Student: The target is lactate utilization protein B/C from a Chitinophagaceae bacterium, with the sequence MSAREQILEAVTRANANRNRTALPAFSYTAIQYTDLVAQFTEVLERIGAAVTVVDSLLVVKQWLQALPIGKTSVYIQPNLMYSFDTAYLYQVDVAAMHGTIAVAENGAIWLPESNMGNRMLPFSTQQLVLIIAQQDIVHNMQEAYQYIDTSAQGYGVFIAGPSKTADIEQSLVIGAHGPIAMQVFIIKQVL

The starting minibinder is MLTISRSYVIAGGYRVEIIRIEKDGREFYALEVDSRRDPDSLRIIGVFKDPDSDRLLEFLDRFP

Here is the predicted structure of the unmutated complex.
Amino acid sequence: MSAREQILEAVTRANANRNRTALPAFSYTAIQYTDLVAQFTEVLERIGAAVTVVDSLLVVKQWLQALPIGKTSVYIQPNLMYSFDTAYLYQVDVAAMHGTIAVAENGAIWLPESNMGNRMLPFSTQQLVLIIAQQDIVHNMQEAYQYIDTSAQGYGVFIAGPSKTADIEQSLVIGAHGPIAMQVFIIKQVL
Amino acid sequence: MLTISRSYVIAGGYRVEIIRIEKDGREFYALEVDSRRDPDSLRIIGVFKDPDSDRLLEFLDRFP
Repeated sequence: MSAREQILEAVTRANANRNRTALPAFSYTAIQYTDLVAQFTEVLERIGAAVTVVDSLLVVKQWLQALPIGKTSVYIQPNLMYSFDTAYLYQVDVAAMHGTIAVAENGAIWLPESNMGNRMLPFSTQQLVLIIAQQDIVHNMQEAYQYIDTSAQGYGVFIAGPSKTADIEQSLVIGAHGPIAMQVFIIKQVL
Repeated sequence: MLTISRSYVIAGGYRVEIIRIEKDGREFYALEVDSRRDPDSLRIIGVFKDPDSDRLLEFLDRFP
């Protein structure tokens, strides 16, 4: 009946499948790119995110400080525990946090729970600012799944681009939507 | 070693791919959620160590 119930039942069936036999052979092509930054940027801009390459995190923090006084912004340090009032989460205009893997083929950025400040924040903010290191851009999702640290993380998300459609329609039901805007900062690799 | 198996469900306005991933003797799940109405819409992949966790339930609340 509900999408939630159908998805939950499907996960339960997948968990109960002991054989681990792949369903019909997946056609996962391990795509590789000559220029990861260029490919990642092109994909992100195509799906509606803004992308800026910067020399350091200081540039990002200065950008946040330059926001209009009427904007509520927060910068989330990785692996730092935050205590947020739920009402505050829905008043955040700009939330900035660190991704640890970025995927060139589809624009996805990995956010472990420890980098979110609060599990709702990446979805409750109006604008999501994601900060990634250039050396953390990988070619494809198969490569990305190899780098997820499953020993430390009970939860994380890959997010690709801002919300465009169904999430906007759900804004009348407070709290069940993703960010309307996304800004990505790529910190250049120092050689 | 990385082992991946996949299945999917169509639910509401979404196509959800359920990905079981085993790495180094540890197992986790990825739910790739795509809008069926707009293939260019927000794509979210929730990754969960435990499929029965409160975190999975919270993630699913994003898709009424």

Tutor: All structures and binding changes here are computed predictions, not measurements.

Student: Binder Ser35 has no steady contact, Ile45 rests on target Met141 and Phe158, and Leu60 on target Arg4, Ile7 and Leu8. Might S35E/I45V/L60W be expected to bind more poorly?

Tutor: Yes, far poorer binding is expected, with no reliable placement on the target. Valine may underfill its site or tryptophan crowd its own, but the edits cannot be separated.

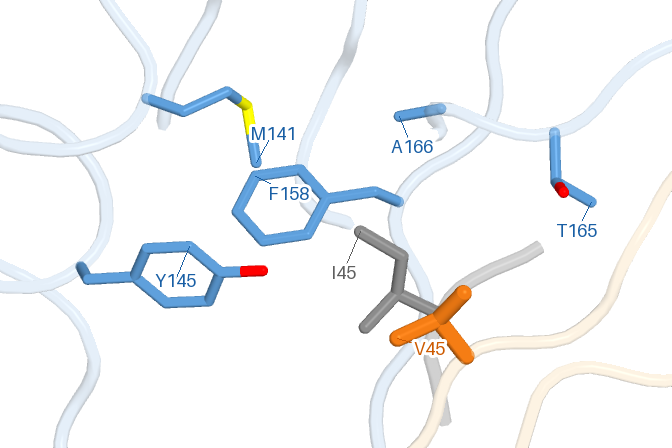
I45V near target Met141 and Phe158, with the old side chain gray, the new one orange and target residues blue. Throughout, dashed lines are the polar contacts of just the one model drawn; only those that persist from model to model count as bonds in the text.

Student: Binder Ala30 touches target Tyr145, Gly46 grazes target Gly156 and Val157, and Arg55 forms a salt bridge with target Glu113 beside Arg119. Suppose someone swaps in A30R/G46L/R55N. Is that a predicted upgrade?

Tutor: No, a large downgrade, with no dependable docking. Larger side chains at 30 and 46 may not fit where the binder's strands meet the target.

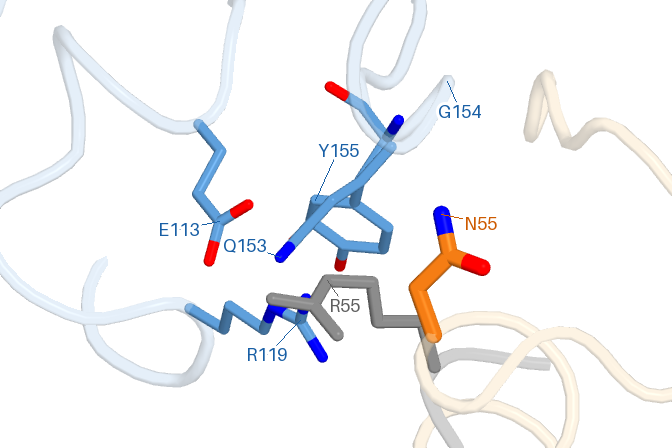
R55N near target Glu113, Arg119 and Tyr155.

Student: Binder Ser5 brushes target Ala22. How does S5L change predicted affinity?

Tutor: It probably lowers it. The mutant's placement is uncertain, and so light an original contact does not explain the loss.

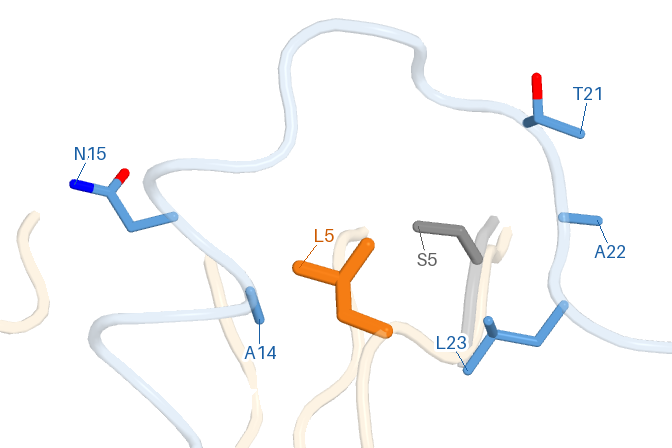
S5L, laid onto the earlier pose, near target Ala22 and Leu23.

Student: Binder Ile10 just reaches target Gln6. Might I10V be expected to bind more poorly?

Tutor: No, binding should be similar. Valine keeps that faint contact, so the extra carbon seems dispensable. The starting design remains the incumbent.

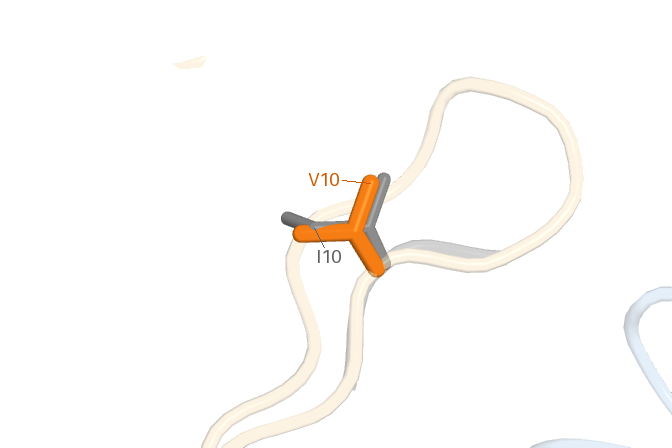
I10V, with no target residue close enough to draw.

Student: Binder Leu31 sits against target Val11, and Lys49 makes a backbone hydrogen bond with target Gly154. Would L31M/K49Q be a predicted upgrade?

Tutor: No, a downgrade, without a trustworthy pose. Flexible methionine may fit less snugly, though losing lysine could also matter.

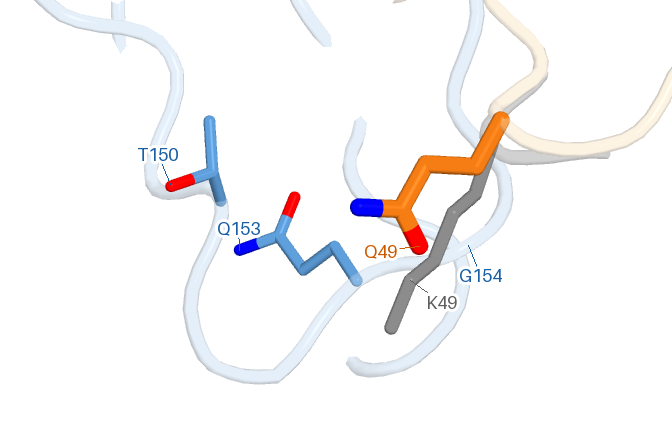
K49Q near target Thr150, Gln153 and Gly154.

Student: Binder Arg62, on the helix, leans on target Phe123. How does R62L change predicted affinity?

Tutor: It probably raises it, and this mutant becomes the incumbent. Leucine keeps the contact, and an uncharged side chain plausibly suits that hydrophobic ring better.

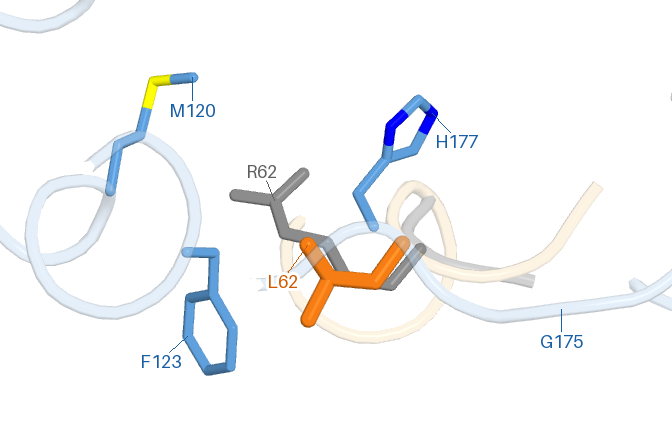
R62L near target Met120 and Phe123.

Student: Binder Ala11 nestles against target Ala3, Gln6 and Ile7. Might A11I be expected to bind more poorly?

Tutor: Yes, poorer binding is expected. Isoleucine touches the same residues, but binder Val9 loses target Ile7 and binder Phe59 loses target Val157. The bulk may nudge the partners apart.

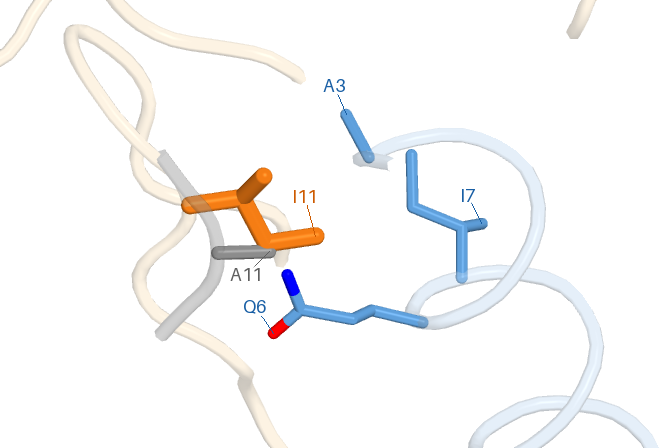
A11I near target Ala3, Gln6 and Ile7.

Student: Binder Leu2 touches target Gln146, Leu56 meets target Leu8, and Leu60 covers target Arg4, Ile7 and Leu8. Suppose we swap in L2E/L56V/L60V. Is an upgrade predicted?

Tutor: No, a large downgrade, and no convincing complex emerges. Valines are shorter and less suited to helices, while glutamate replaces a hydrophobic contact with a charge. Any of these could contribute.

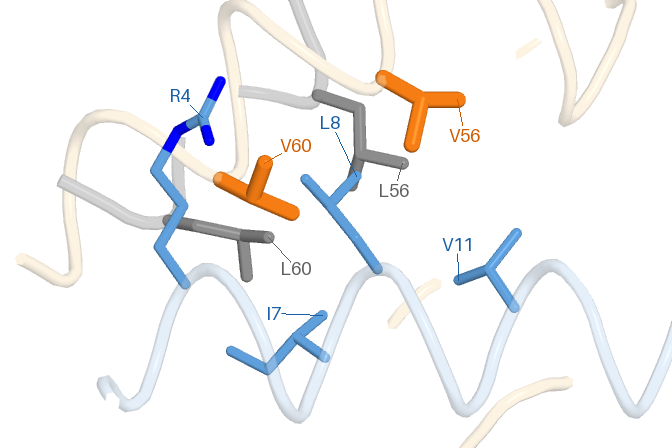
L56V and L60V near target Arg4, Ile7, Leu8 and Val11.

Student: Binder Asp40 has no lasting contact, Leu42 skims target Asn106 and Ala160, and Arg43 pairs its backbone with that Ala160. How does D40N/L42Q/R43L change predicted affinity?

Tutor: It probably raises it, and all three edits join the incumbent. Asn40 touches target Arg46, and its backbone hydrogen-bonds to target Lys164. Gln42 hydrogen-bonds to the target's Gly161 backbone and lies against Pro162 and Ser163. Leu43 keeps the pairing and adds target Asn106. Together they seem to seat this end of the strand better.

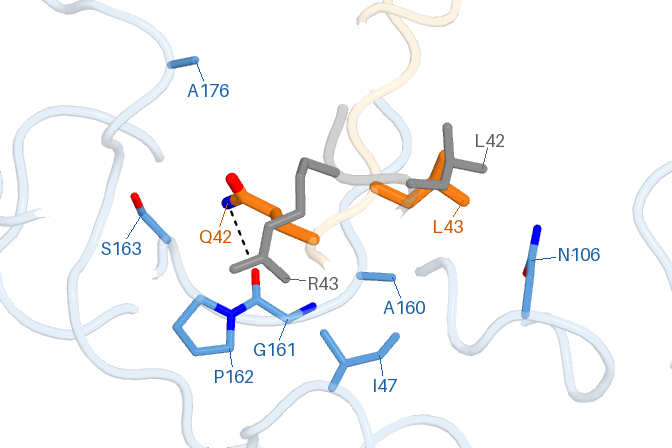
L42Q and R43L near target Asn106 and Ala160 to Ser163, with the old binder laid onto the new pose.

Student: Binder Ile18 contacts target Ala10 and Val11. Might I18V be expected to bind more poorly?

Tutor: No, binding should be similar, so the incumbent stays. Valine reaches both residues, suggesting that either branched side chain suffices.

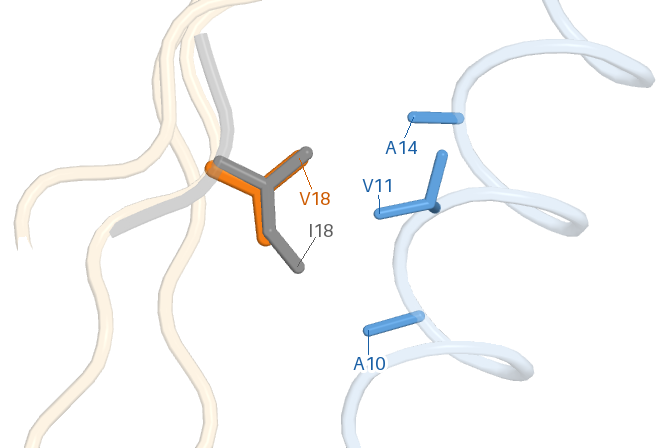
I18V near target Ala10, Val11 and Ala14.

Student: Binder Glu27 and Asp61 form salt bridges with target Arg18 and Arg4, respectively. Would E27I/D61A be a predicted upgrade?

Tutor: No, more of a wash, and it is not kept. Ile27 has no steady partner and Ala61 only grazes target Ile174. Both bridges vanish, so they may contribute little, as is common for charge pairs exposed to water.

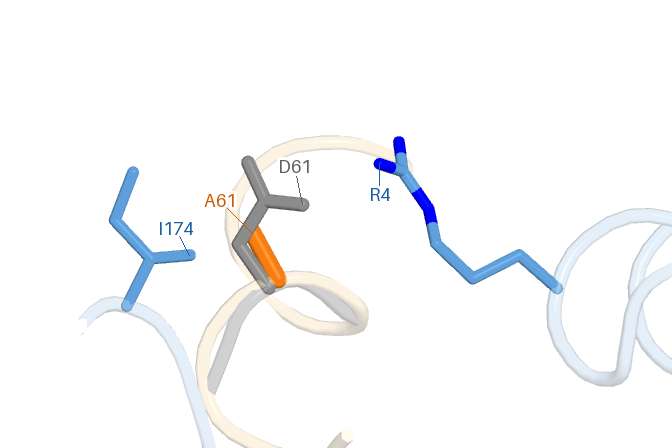
D61A near target Arg4 and Ile174.

Student: Binder Leu62 rests on target Phe123. How does L62H change predicted affinity?

Tutor: It probably leaves it unchanged, and leucine stays. Histidine also meets the ring. Since it is mostly uncharged, the earlier gain may have come from removing arginine's charge more than from leucine's shape.

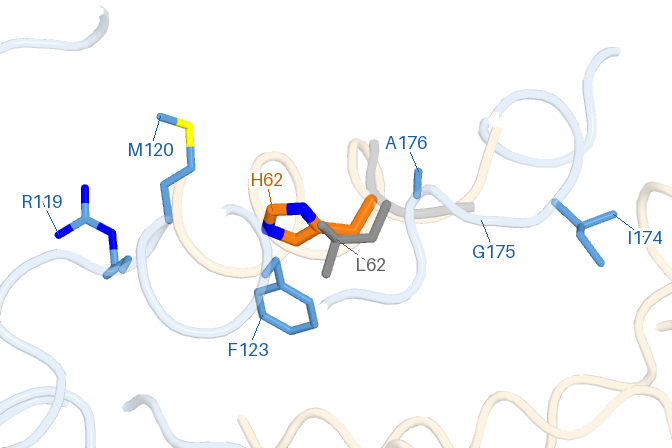
L62H near target Arg119, Met120 and Phe123.

Student: Binder Ile19 barely reaches target Tyr145. Binder Arg55 bridges to target Glu113 and lies against target Arg119 and Tyr155. Might I19L/R55Q be expected to bind more poorly?

Tutor: No, it should bind better, and it becomes the incumbent. Leu19 settles on target Tyr145, which also gains a hydrogen bond from binder Glu32. Gln55 gives up the bridge but keeps the other two contacts, without repelling target Arg119. Either the closer packing or the relieved repulsion could explain the gain.

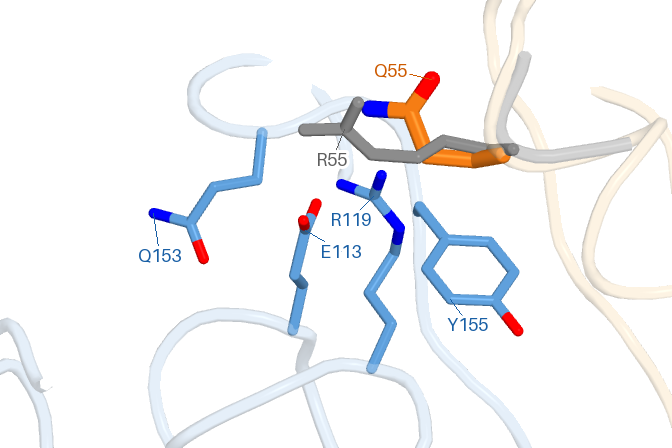
R55Q near target Glu113, Arg119 and Tyr155.

Student: Binder Ser5 and Phe63 now lack steady contacts, and Ile10 brushes target Gln6. Suppose someone swaps in S5L/I10V/F63Y. Is that a predicted upgrade?

Tutor: No, a large downgrade. Leu5 grazes target Leu23, Val10 meets target Gln6 and Tyr63 reaches target Phe123, but binder Leu2 loses target Gln146 and binder Val9 loses target Ile7 and Ala10. The binder's first strand may shift. S5L is a suspect because it was unfavorable alone, though Tyr63 is not cleared.

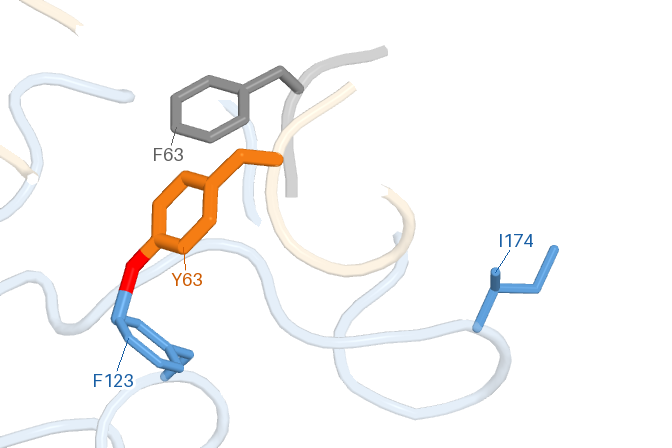
F63Y near target Phe123 and Ile174.

Student: Binder Asp24 sits in a loop with no regular target contact. How does D24N change predicted affinity?

Tutor: It probably leaves it unchanged, so the incumbent stands. Asparagine finds no partner either, and the charge here seems unimportant.

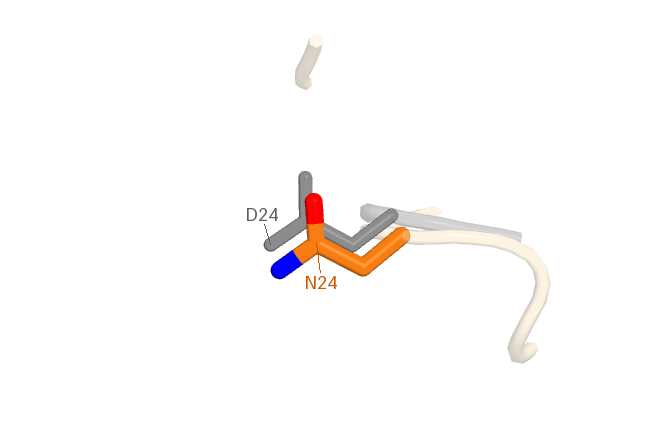
D24N, with no target residue near enough to show.

Student: Binder Gln55 touches target Arg119 and Tyr155, Phe59 touches target Val157, and Asp61 bridges to target Arg4. Might Q55P/F59Y/D61L be expected to bind more poorly?

Tutor: Yes, far poorer binding is expected. Pro55 keeps its contacts, Tyr59 meets target Tyr155 instead, and Leu61 only skims target Arg4, Val173 and Ile174. The bridge seemed dispensable earlier, so proline distorting the helix or tyrosine's hydroxyl fitting badly is more plausible.

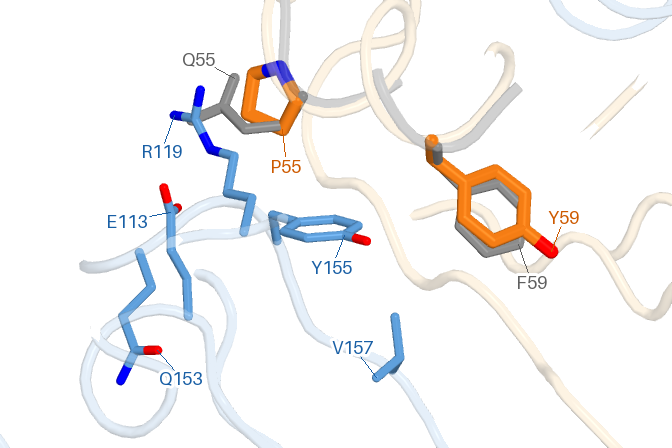
Q55P and F59Y near target Arg119, Tyr155 and Val157.

Student: Binder Ala11 touches target Ala3 and Gln6, Gln42 hydrogen-bonds to the target's Gly161 backbone, and Ile45 sits on target Met141 and Phe158. Would A11W/Q42Y/I45M be a predicted upgrade?

Tutor: No, a large downgrade. Tyr42 hydrogen-bonds instead to the target backbone at Ala176 and His177, and Met45 adds target Tyr145. But Trp11 keeps only target Ala3, while binder Leu2, Val9 and Ala30 lose contacts. Crowding at 11 would fit the isoleucine result, although this mutant does not isolate it.

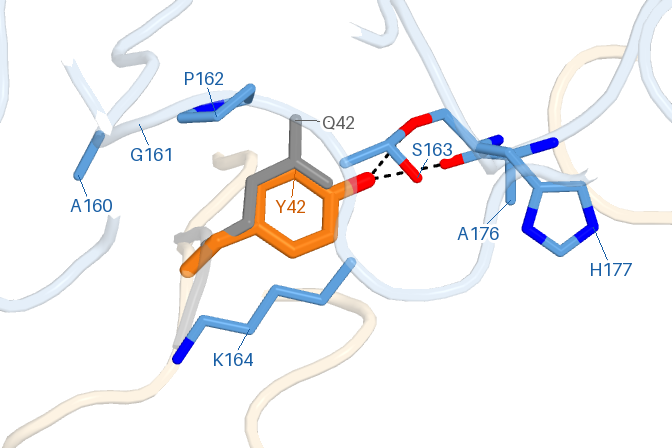
Q42Y near target Gly161, Pro162, Ala176 and His177.

Student: Binder Leu19 lies on target Tyr145, and Ile44 on target Phe123. How does L19M/I44F change predicted affinity?

Tutor: It probably lowers it. Phe44 adds target Ile159, but Met19 hardly touches target Tyr145, and binder Glu32 loses its hydrogen bond there. Loosening around that tyrosine may be the cause, or the new ring may be too bulky.

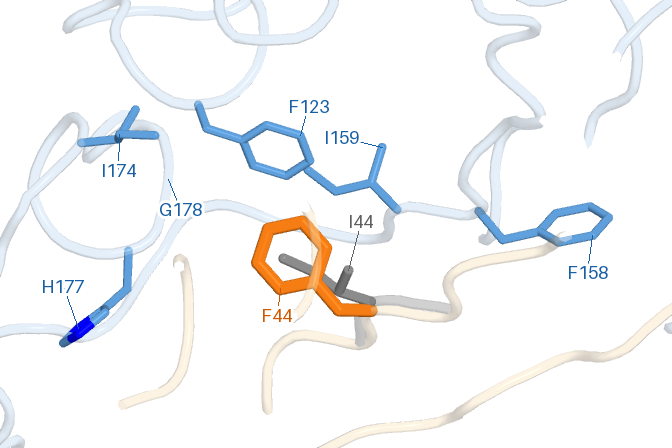
I44F near target Phe123, Phe158 and Ile159.

Student: Which design comes out best overall?

Tutor: The one carrying I19L/D40N/L42Q/R43L/R55Q/R62L. It has a confidently modelled interface and is predicted to bind far better than the start. Its sequence is MLTISRSYVIAGGYRVEILRIEKDGREFYALEVDSRRDPNSQLIIGVFKDPDSDQLLEFLDLFP

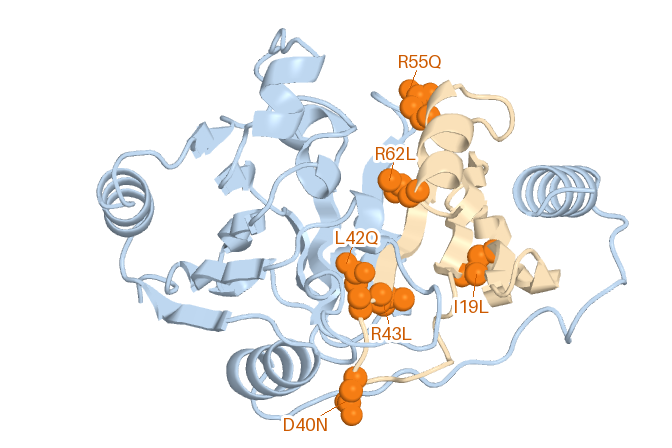
The final complex, with the target pale blue, the binder pale orange and side chains that differ from the start as orange spheres.

Student: What does this target want from a binder?

Tutor: The predictions favor a strand whose backbone, at binder positions 43, 45, 47 and 49, pairs with target Ala160, Phe158, Gly156 and Gly154. Hydrophobic side chains flank that pairing: binder Ile45 and Val47 on target Phe158, and Ile44 and Leu62 on target Phe123. Binder Leu19, Ile21 and Ala30 surround target Tyr145, with Glu32 supplying a hydrogen bond.

Against the target's first helix, the predictions favor a small residue at binder position 11, branched ones at 9 and 18, and leucines at 56 and 60. They also favor uncharged residues at 55 and 62, and Asn40, Gln42 and Leu43 as a group.

They argue against bulk at 11 and leucine at 5 and, less certainly, against enlarging 30 or 46, shortening the helix leucines or placing proline at 55. The salt bridges tested appear expendable, and a new contact is no guarantee of better predicted binding when established ones are lost.